# Side-chain recognition between a minibinder and aldoketomutase

The target was aldoketomutase from Bacilli.

Target sequence: MNQKLVEICLRVRDIDATLNFYTGLFDFEVASHRKFPEDKFDLIYLNSPGSSVQIELTYNYDAEPYNVGNGFSHLGVTVSDLEKMHEICKASAYETGELKGLSGGTPTYFFVTDPDGYRIEVKRAK

Starting binder sequence: SEEEEVERLSEEQKENGRAARAAVLIILGSEEEKRRALRELAKIFPGKSERILLKLAEKVKSQ

The predicted pose of the binder on its target:
Amino acid sequence: MNQKLVEICLRVRDIDATLNFYTGLFDFEVASHRKFPEDKFDLIYLNSPGSSVQIELTYNYDAEPYNVGNGFSHLGVTVSDLEKMHEICKASAYETGELKGLSGGTPTYFFVTDPDGYRIEVKRAK
Amino acid sequence: SEEEEVERLSEEQKENGRAARAAVLIILGSEEEKRRALRELAKIFPGKSERILLKLAEKVKSQ
């Protein structure tokens, strides 16, 4: 019996804002958009090229702002050019942290925050 | 004026992740990335000359 992690689910308040982040700023792609109007929610699935794990977005109609809390930290993505991606994020309206890494070394990561407060750790691909 | 138009577009692009990505890639991308980014930026801001879009990209990168 083989288990696999297949998805991570995020609750989102504004589909367009979320897609502007994940498919506009980053290169995620919409795999499907399922609407359940009688139950007052939509599900959207995002693929990351080169990864089998999806992001599942749950859009509950008319939801109040979500509380991300202080226990769950972030999602991680890798990029081939960390500095270029950092410049892209800084050019946007999204809160973007400084490039960081171990003291004396080339930077290895930074954080950017999506519209609902979910943090993405952007890491240099090895 | 062109300066006023570029300033307005710079404010609009902040709300658009595709615009931010395209603007930066026009400056920092490979030749292929620059060409694709310019086409993308032209789709986002239709009816703008290439000169205006290049000025926008330079302004965004220098912020």
């Amino acid at each position: 019996m083989n288990q696999k992690l297949v998805e991570i689910c995020l609750r989102v308040r504004d589909i367009d804002a979320t897609l502007n982040f994940y498919t506009g700023l980053f290169d995620f792609e919409v795999a499907s958009h399922r609407k359940f109007p009688e139950d007052k929610f939509d599900l959207i699935y995002l693929n990351s090229p080169g990864s089998s794990v999806q992001i599942e977005l749950t859009y509950n109609y008319d939801a109040e702002p979500y509380n991300v809390g202080n226990g769950f930290s972030h999602l991680g993505v890798t990029v081939s050019d960390l500095e270029k991606m950092h410049e892209i994020c800084k050019a946007s309206a999204y809160e973007t942290g400084e490039l960081k890494g171990l003291s004396g070394g080339t930077p290895t990561y930074f954080f950017v925050t999506d519209p609902d407060g979910y943090r993405i750790e952007v890491k240099r691909a090895k | 004026s062109e300066e006023e138009e570029v300033e307005r577009l710079s404010e609009e692009q902040k709300e658009n992740g595709r615009a931010a990505r395209a603007a930066v890639l026009i400056i920092l991308g490979s030749e292929e990335e620059k060409r694709r980014a310019l086409r993308e930026l032209a789709k986002i801001f239709p009816g703008k000359s290439e000169r205006i879009l290049l000025k926008l990209a330079e302004k965004v990168k220098s912020q």

All structures and binding effects described here were computed, and none was measured.

## Binder helix 2 and target Ile88

The first mutant changed arginine 21 to isoleucine in the starting binder, the initial parent sequence. This arginine had hydrogen-bonded to the backbone of target Leu25 and lain against target Ile88. Predicted affinity decreased sharply, and no reliable binding pose emerged. Isoleucine is short, branched and unable to donate a side-chain hydrogen bond, so it probably could not replace arginine's reach or polar tip.

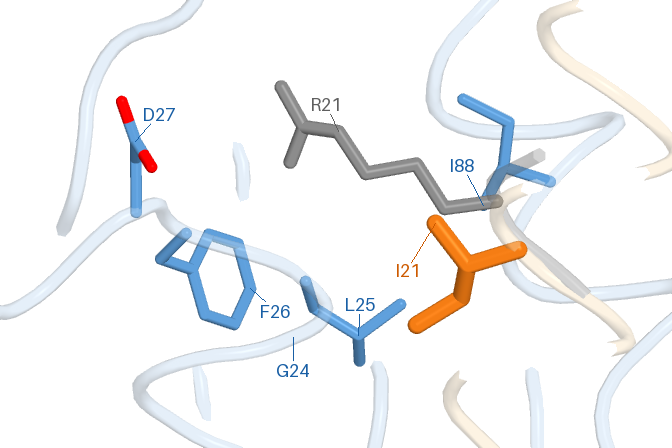
Arginine 21 to isoleucine near target Leu25 and Ile88, with the old side chain gray, the new one orange and target residues blue. Throughout, dashed lines are the polar contacts of just the one model drawn; some don't hold up in repeat predictions, and the text doesn't count them.

The binder's own leucine 25, which rested on target Lys84 and Ile88, was changed to methionine. Predicted binding was essentially unchanged, and the parent sequence was kept. Methionine touched the same residues, presumably because it is similarly sized and flexible enough to fill the same space.

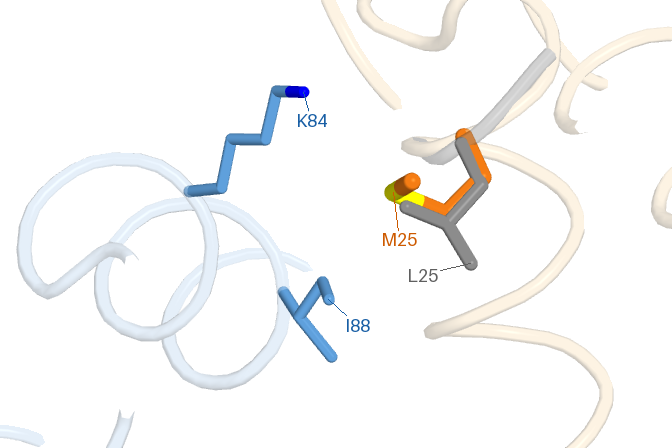
Leucine 25 to methionine, with target Lys84 and Ile88.

Binder leucine 25 was next changed to phenylalanine at the same Lys84 and Ile88 site. This mutant was predicted to bind far more weakly and had no dependable pose. Hydrophobicity alone was apparently insufficient, and a rigid ring may not fit where an aliphatic chain did.

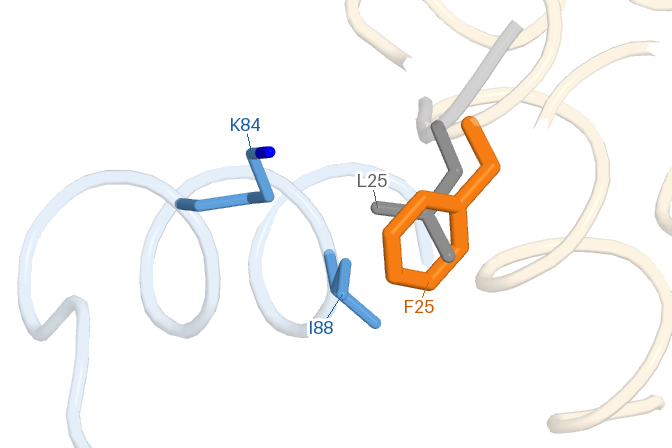
Leucine 25 to phenylalanine, with target Lys84 and Ile88.

One mutant combined asparagine 16 to alanine with valine 24 to threonine. The loop asparagine had only grazed target Asn20, whereas the valine sat against target Glu87 and Ile88. The pair came out far behind in the prediction, with its placement uncertain. Threonine keeps valine's shape but would bring a hydroxyl into a nonpolar contact, a plausible cost that could not be separated from the loop mutation.

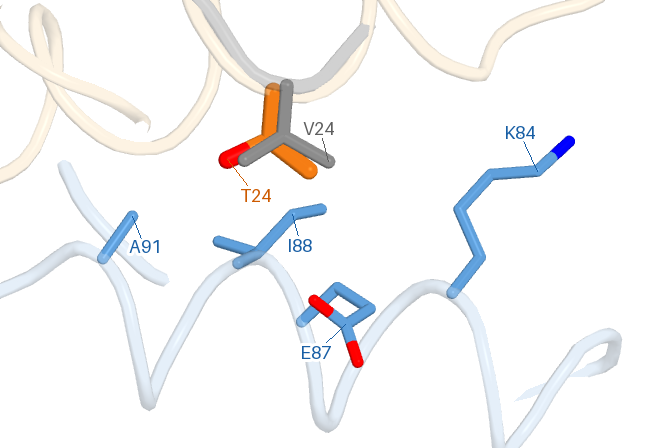
Valine 24 to threonine, with target Lys84, Glu87, Ile88 and Ala91.

## The junction of binder helices 1 and 2 and neighboring contacts

Glutamine 13 in helix 1, which hydrogen-bonded to the backbone of target Ala91, was changed to methionine. Predicted affinity increased, and this mutant became the parent sequence. Methionine made no consistent target contact, although binder Lys14 now touched target Ser92. Binder Glu15 lost its backbone hydrogen bond to target Asn20, and binder Ala20 and Val60 drew away from Ala91. These contacts did not explain the gain.

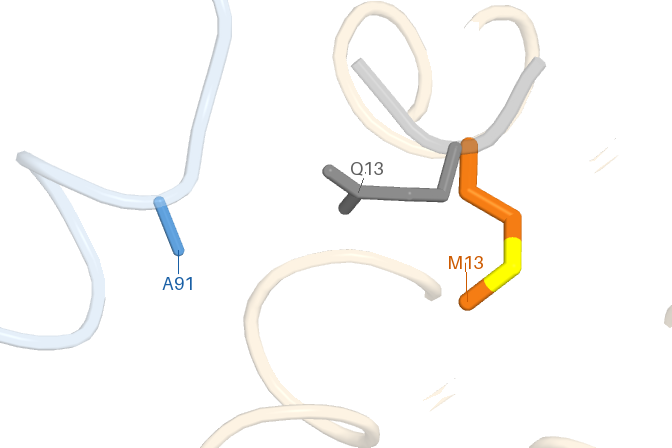
Glutamine 13 to methionine, with target Ala91.

Lysine 14 to serine was paired with glycine 17 to tyrosine. Besides touching Ser92, the lysine had formed a backbone-to-backbone hydrogen bond with target Ala93, while the glycine lay just within reach of target Asn20, Gly24, Leu25 and Tyr94. Predicted binding was greatly reduced, and no convincing pose remained. Tyrosine may have overfilled the space at the start of helix 2, though serine could also have contributed.

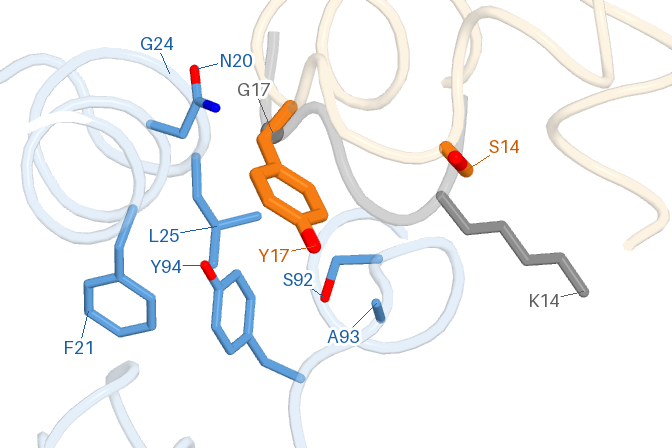
Lysine 14 to serine and glycine 17 to tyrosine, with target Asn20, Gly24, Leu25, Ala93 and Tyr94.

Within helix 2, alanine 20 to phenylalanine accompanied leucine 25 to histidine. The alanine had touched target Ser92, and the leucine target Lys84 and Ile88. Together the mutations were predicted to destabilize the complex severely, leaving its geometry unresolved. Either ring could have been responsible, phenylalanine by crowding a close approach or histidine by adding polarity beside Ile88.

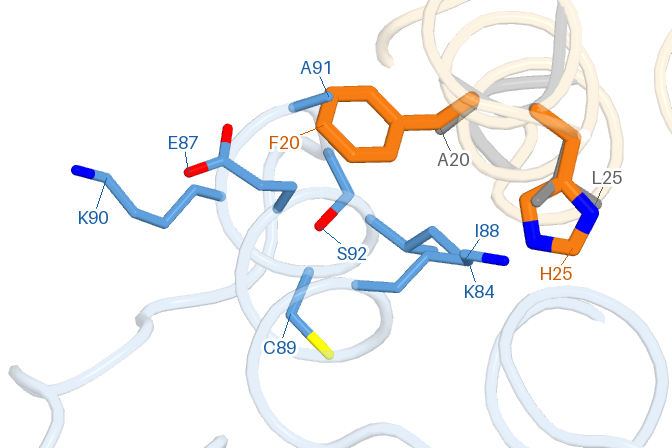
Alanine 20 to phenylalanine and leucine 25 to histidine, overlaid on the parent pose with target Lys84, Ile88, Ala91 and Ser92.

Another mutant changed lysine 14 to phenylalanine, beside target Ser92 and Ala93, and leucine 25 to valine, over target Lys84 and Ile88. It was predicted to bind much more weakly and could not be placed with confidence. Valine may have been too short to cover leucine's patch, and phenylalanine may have sat poorly against the target loop.

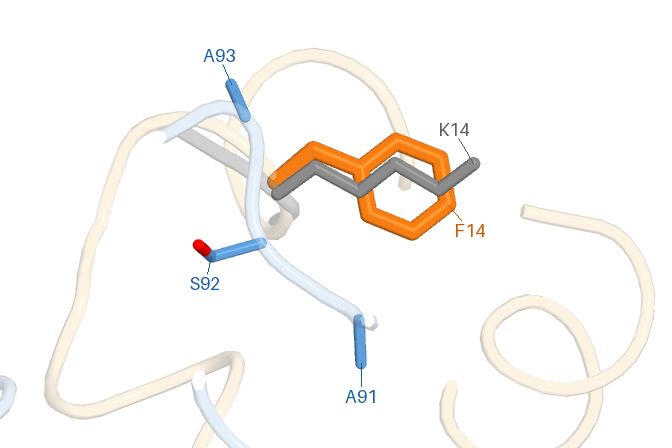
Lysine 14 to phenylalanine, with target Ala91, Ser92 and Ala93.

Glycine 17 to asparagine was combined with arginine 18 to threonine. The glycine had made only marginal contacts, but the arginine hydrogen-bonded to the backbone of target Thr23 and lay on target Gly24. Predicted affinity decreased steeply, with no trustworthy pose. Threonine probably could not span the distance to Thr23, and asparagine may have been too large or polar for position 17.

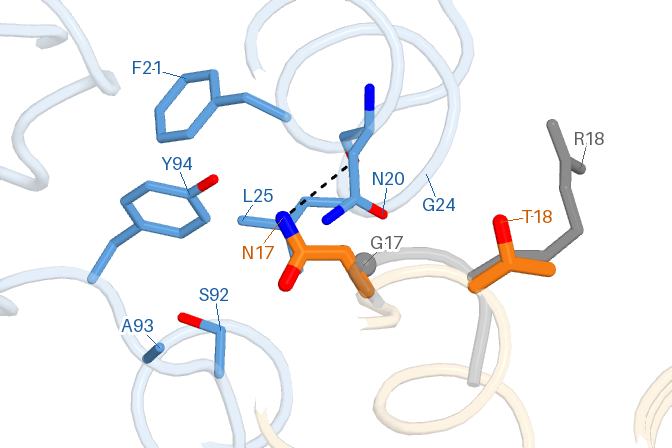
Glycine 17 to asparagine and arginine 18 to threonine, with target Asn20, Gly24, Leu25 and Tyr94.

Glutamate 15 to aspartate came with leucine 25 to valine. The glutamate had brushed target Asn20, Ala93 and Tyr94, and the leucine covered target Lys84 and Ile88. The mutant came out far behind in the prediction and lacked a well-defined pose. Valine 25 again fell under suspicion, but it was never tested alone, and aspartate is a poorer helix former than glutamate.

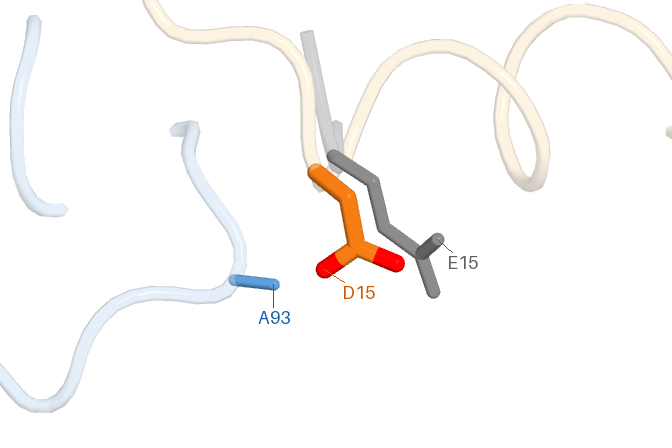
Glutamate 15 to aspartate, with target Ala93.

Valine 24 to asparagine and glutamate 33 to histidine were introduced together. The valine had contacted target Glu87 and Ile88, while the glutamate, in helix 3, formed a salt bridge with target Lys84. Predicted binding was strongly reduced, and the pose was indeterminate. Giving up both a nonpolar contact and a charge pair was the likely cause, in unknown proportions.

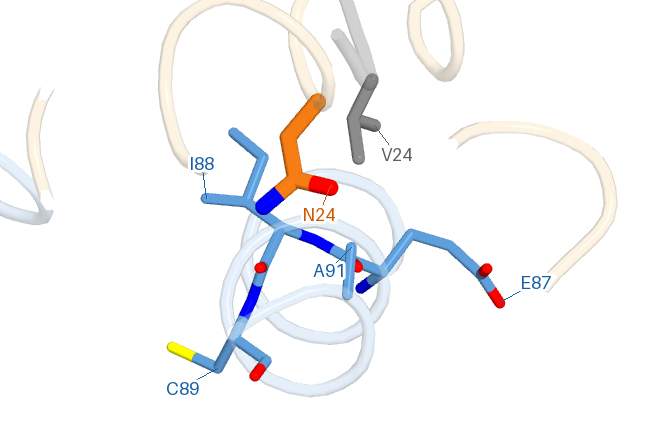
Valine 24 to asparagine, overlaid on the parent pose with target Glu87, Ile88 and Ala91.

Glutamate 15 to arginine was joined with glycine 17 to alanine, at positions that had only skimmed the target around Asn20 and Tyr94. The mutant was predicted to bind more tightly and became the parent sequence. Both new residues made backbone hydrogen bonds to Asn20, and Ala17 nestled against target Asn20, Gly24 and Leu25. Binder Ala20 regained target Ala91, while binder Lys14 left Ser92 and binder Leu25 left Ile88. A methyl group may have filled a small gap and steadied the helix, but the credit belonged to the pair.

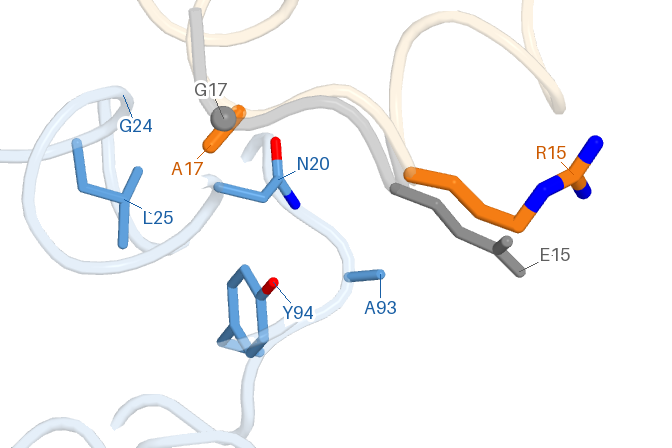
Glutamate 15 to arginine and glycine 17 to alanine, with target Asn20, Gly24, Leu25, Ala93 and Tyr94.

## Binder helices 2 and 4 along target Glu87 to Ser92

Alanine 20 to glutamate was paired with arginine 21 to glutamine. The alanine had faced target Ala91 and Ser92, and the arginine, still lying on Ile88, now hydrogen-bonded to the backbone of target Gly24 and Phe26. Predicted affinity decreased greatly, and no credible pose was found. Glutamate may have buried a charge in a tight space, while glutamine probably fell short of the target backbone.

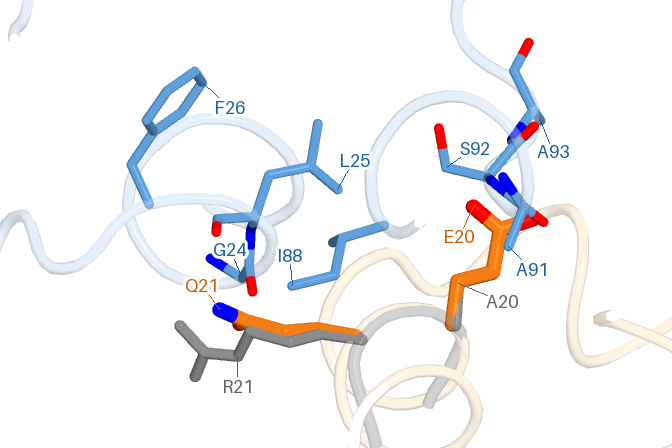
Alanine 20 to glutamate and arginine 21 to glutamine, overlaid on the parent pose with target Gly24, Phe26, Ile88, Ala91 and Ser92.

Valine 24 to aspartate and lysine 61 to phenylalanine both concerned target Glu87. The valine had touched it and Ile88, and the lysine, in helix 4, lay against it in a salt bridge. The mutations were predicted to destabilize the complex heavily, leaving the binder's position in doubt. Replacing a nearby positive charge and adding a negative one probably made the surface repellent to Glu87.

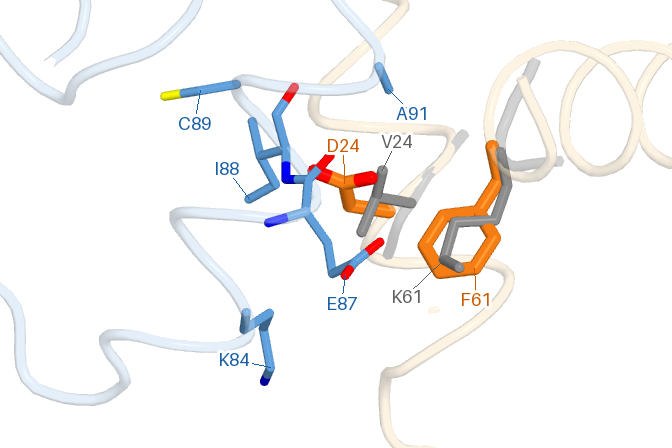
Valine 24 to aspartate and lysine 61 to phenylalanine, overlaid on the parent pose with target Lys84, Glu87 and Ile88.

A further mutant carried alanine 20 to leucine, at the contact with target Ala91 and Ser92, and arginine 21 to aspartate, at the contact with target Ile88 and the Gly24 and Phe26 backbone. It was predicted to bind far more weakly, without a reliable pose. Aspartate cannot donate hydrogen bonds to backbone carbonyls, and leucine may have wedged the helices apart.

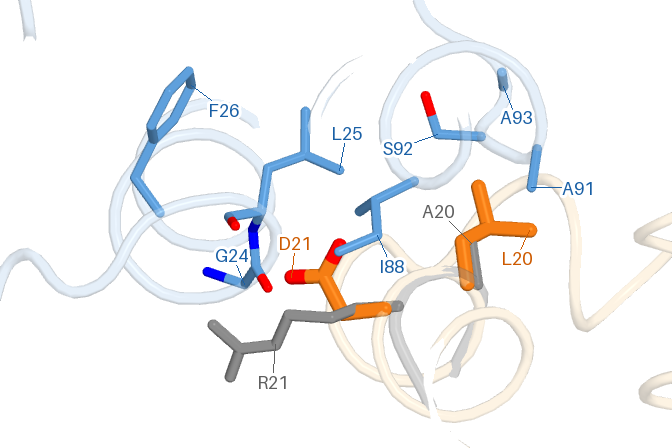
Alanine 20 to leucine and arginine 21 to aspartate, overlaid on the parent pose with target Gly24, Phe26, Ile88, Ala91 and Ser92.

The mutation of lysine 61 to glutamine involved the salt bridge to target Glu87 alone. Predicted binding was about the same, and the parent sequence was retained. Glutamine hydrogen-bonded to Glu87, while binder Arg21 exchanged its bond to Phe26 for a salt bridge with target Asp27. A neutral donor apparently sufficed at position 61.

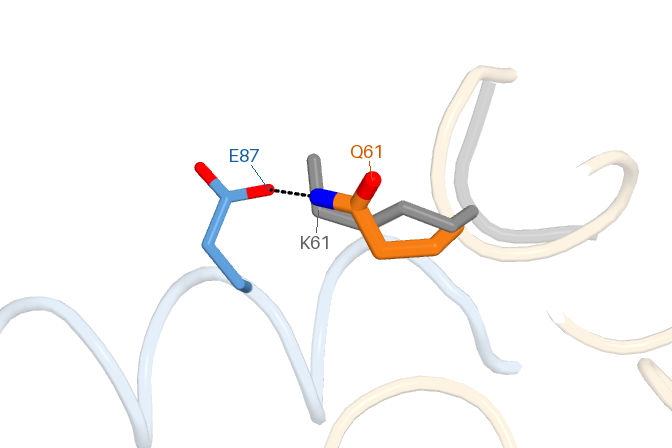
Lysine 61 to glutamine, with target Glu87.

## Target backbone contacts and the interface margins

Lysine 14, whose backbone bonded to that of target Ala93, was changed to tyrosine. The mutant came out behind in the prediction. The ring lay on Ala93 and binder Leu25 regained target Ile88, but the backbone hydrogen bond disappeared. Accommodating the ring may have shifted the main chain out of register.

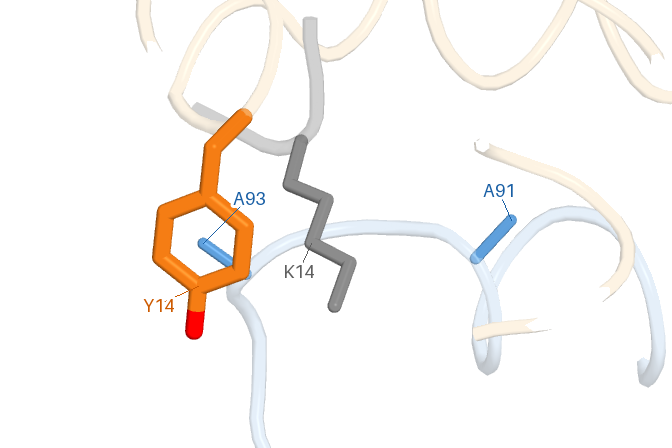
Lysine 14 to tyrosine, with target Ala91 and Ala93.

Arginine 21, lying on target Ile88 and bonded to the Gly24 and Phe26 backbone, was changed to methionine. Predicted affinity decreased, though less drastically than with isoleucine earlier. Methionine packed against target Leu25 and Ile88 without those hydrogen bonds. Binder Arg15 and Arg18 lost their bonds to Asn20 and Thr23, and binder Ala20 left Ala91. In exchange, binder Asn16 bonded to Asn20, and Lys14 settled on Ser92 and Ala93. A long nonpolar chain seemed to reproduce arginine's packing but not its anchoring.

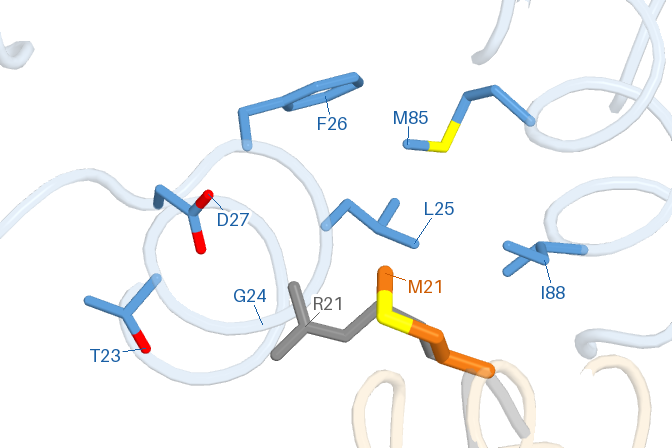
Arginine 21 to methionine, with target Gly24, Leu25, Phe26 and Ile88.

Serine 10 to glutamate in helix 1 was combined with alanine 57 to valine in helix 4. Neither original residue had consistently touched the target. Predicted binding was improved, and both mutations were carried forward. The new side chains also stayed clear of the target, but binder Lys14 packed against Ala93 and binder Leu28 against Lys84. Binder Arg21 lost its bonds to Gly24 and Phe26, and Lys61 no longer packed on Glu87. The contacts gave no clear explanation, although an effect on the binder's own fold was possible.

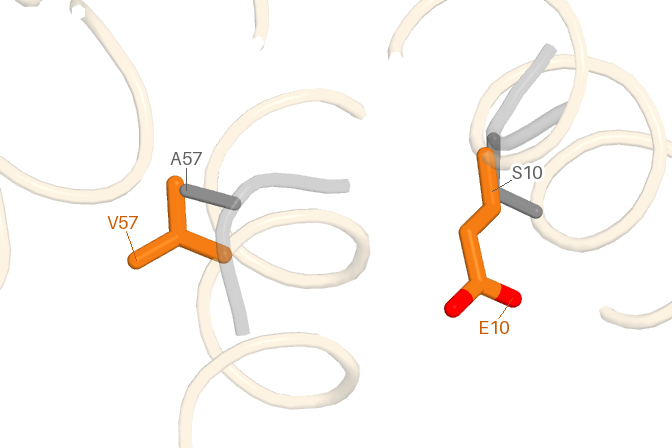
Serine 10 to glutamate and alanine 57 to valine, with no target residue close enough to be drawn.

## The complete interface

That mutant was the best overall, carrying Glu10, Met13, Arg15, Ala17 and Val57. It was predicted to bind far more tightly than the starting binder, with a confidently modelled interface in which Met13 touched target Ala91 and Arg21 bonded to the backbone of target Leu25.

Final binder sequence: SEEEEVERLEEEMKRNARAARAAVLIILGSEEEKRRALRELAKIFPGKSERILLKLVEKVKSQ

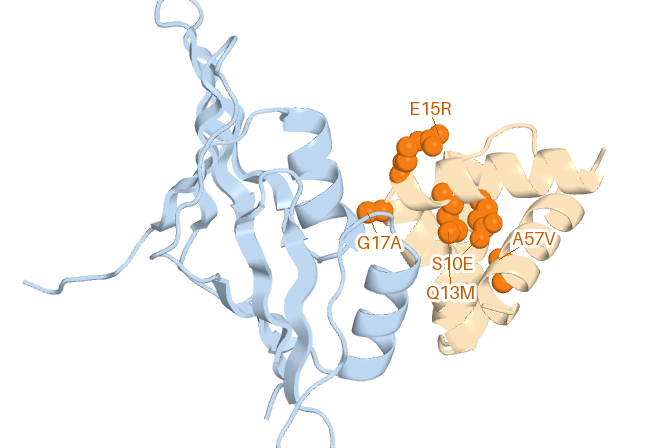
The final complex, with the target pale blue, the binder pale orange and side chains that differ from the start shown as orange spheres.

The predictions favored a binder whose second helix carried the interface, with small residues at the closest approaches: Ala17 against target Asn20, Gly24 and Leu25, and Ala20 against target Ala91 and Ser92. Long hydrogen-bond donors, Arg18 and Arg21, reached the target backbone around Thr23 to Leu25. Aliphatic side chains at binder positions 24, 25 and 28 covered target Lys84, Glu87 and Ile88, with leucine or methionine acceptable at 25. At the edges, the favored design had Met13, backbone hydrogen bonds from positions 14 and 15, and Glu33 opposite target Lys84, while position 61 accepted lysine or glutamine.

The clearest things to avoid, according to the predictions, were nonpolar replacements for Arg21, phenylalanine at binder position 25 and tyrosine at 14. Residues larger than alanine at 17 or 20, polar residues at 24 and valine at 25 also appeared unfavorable, but that evidence came only from paired mutations.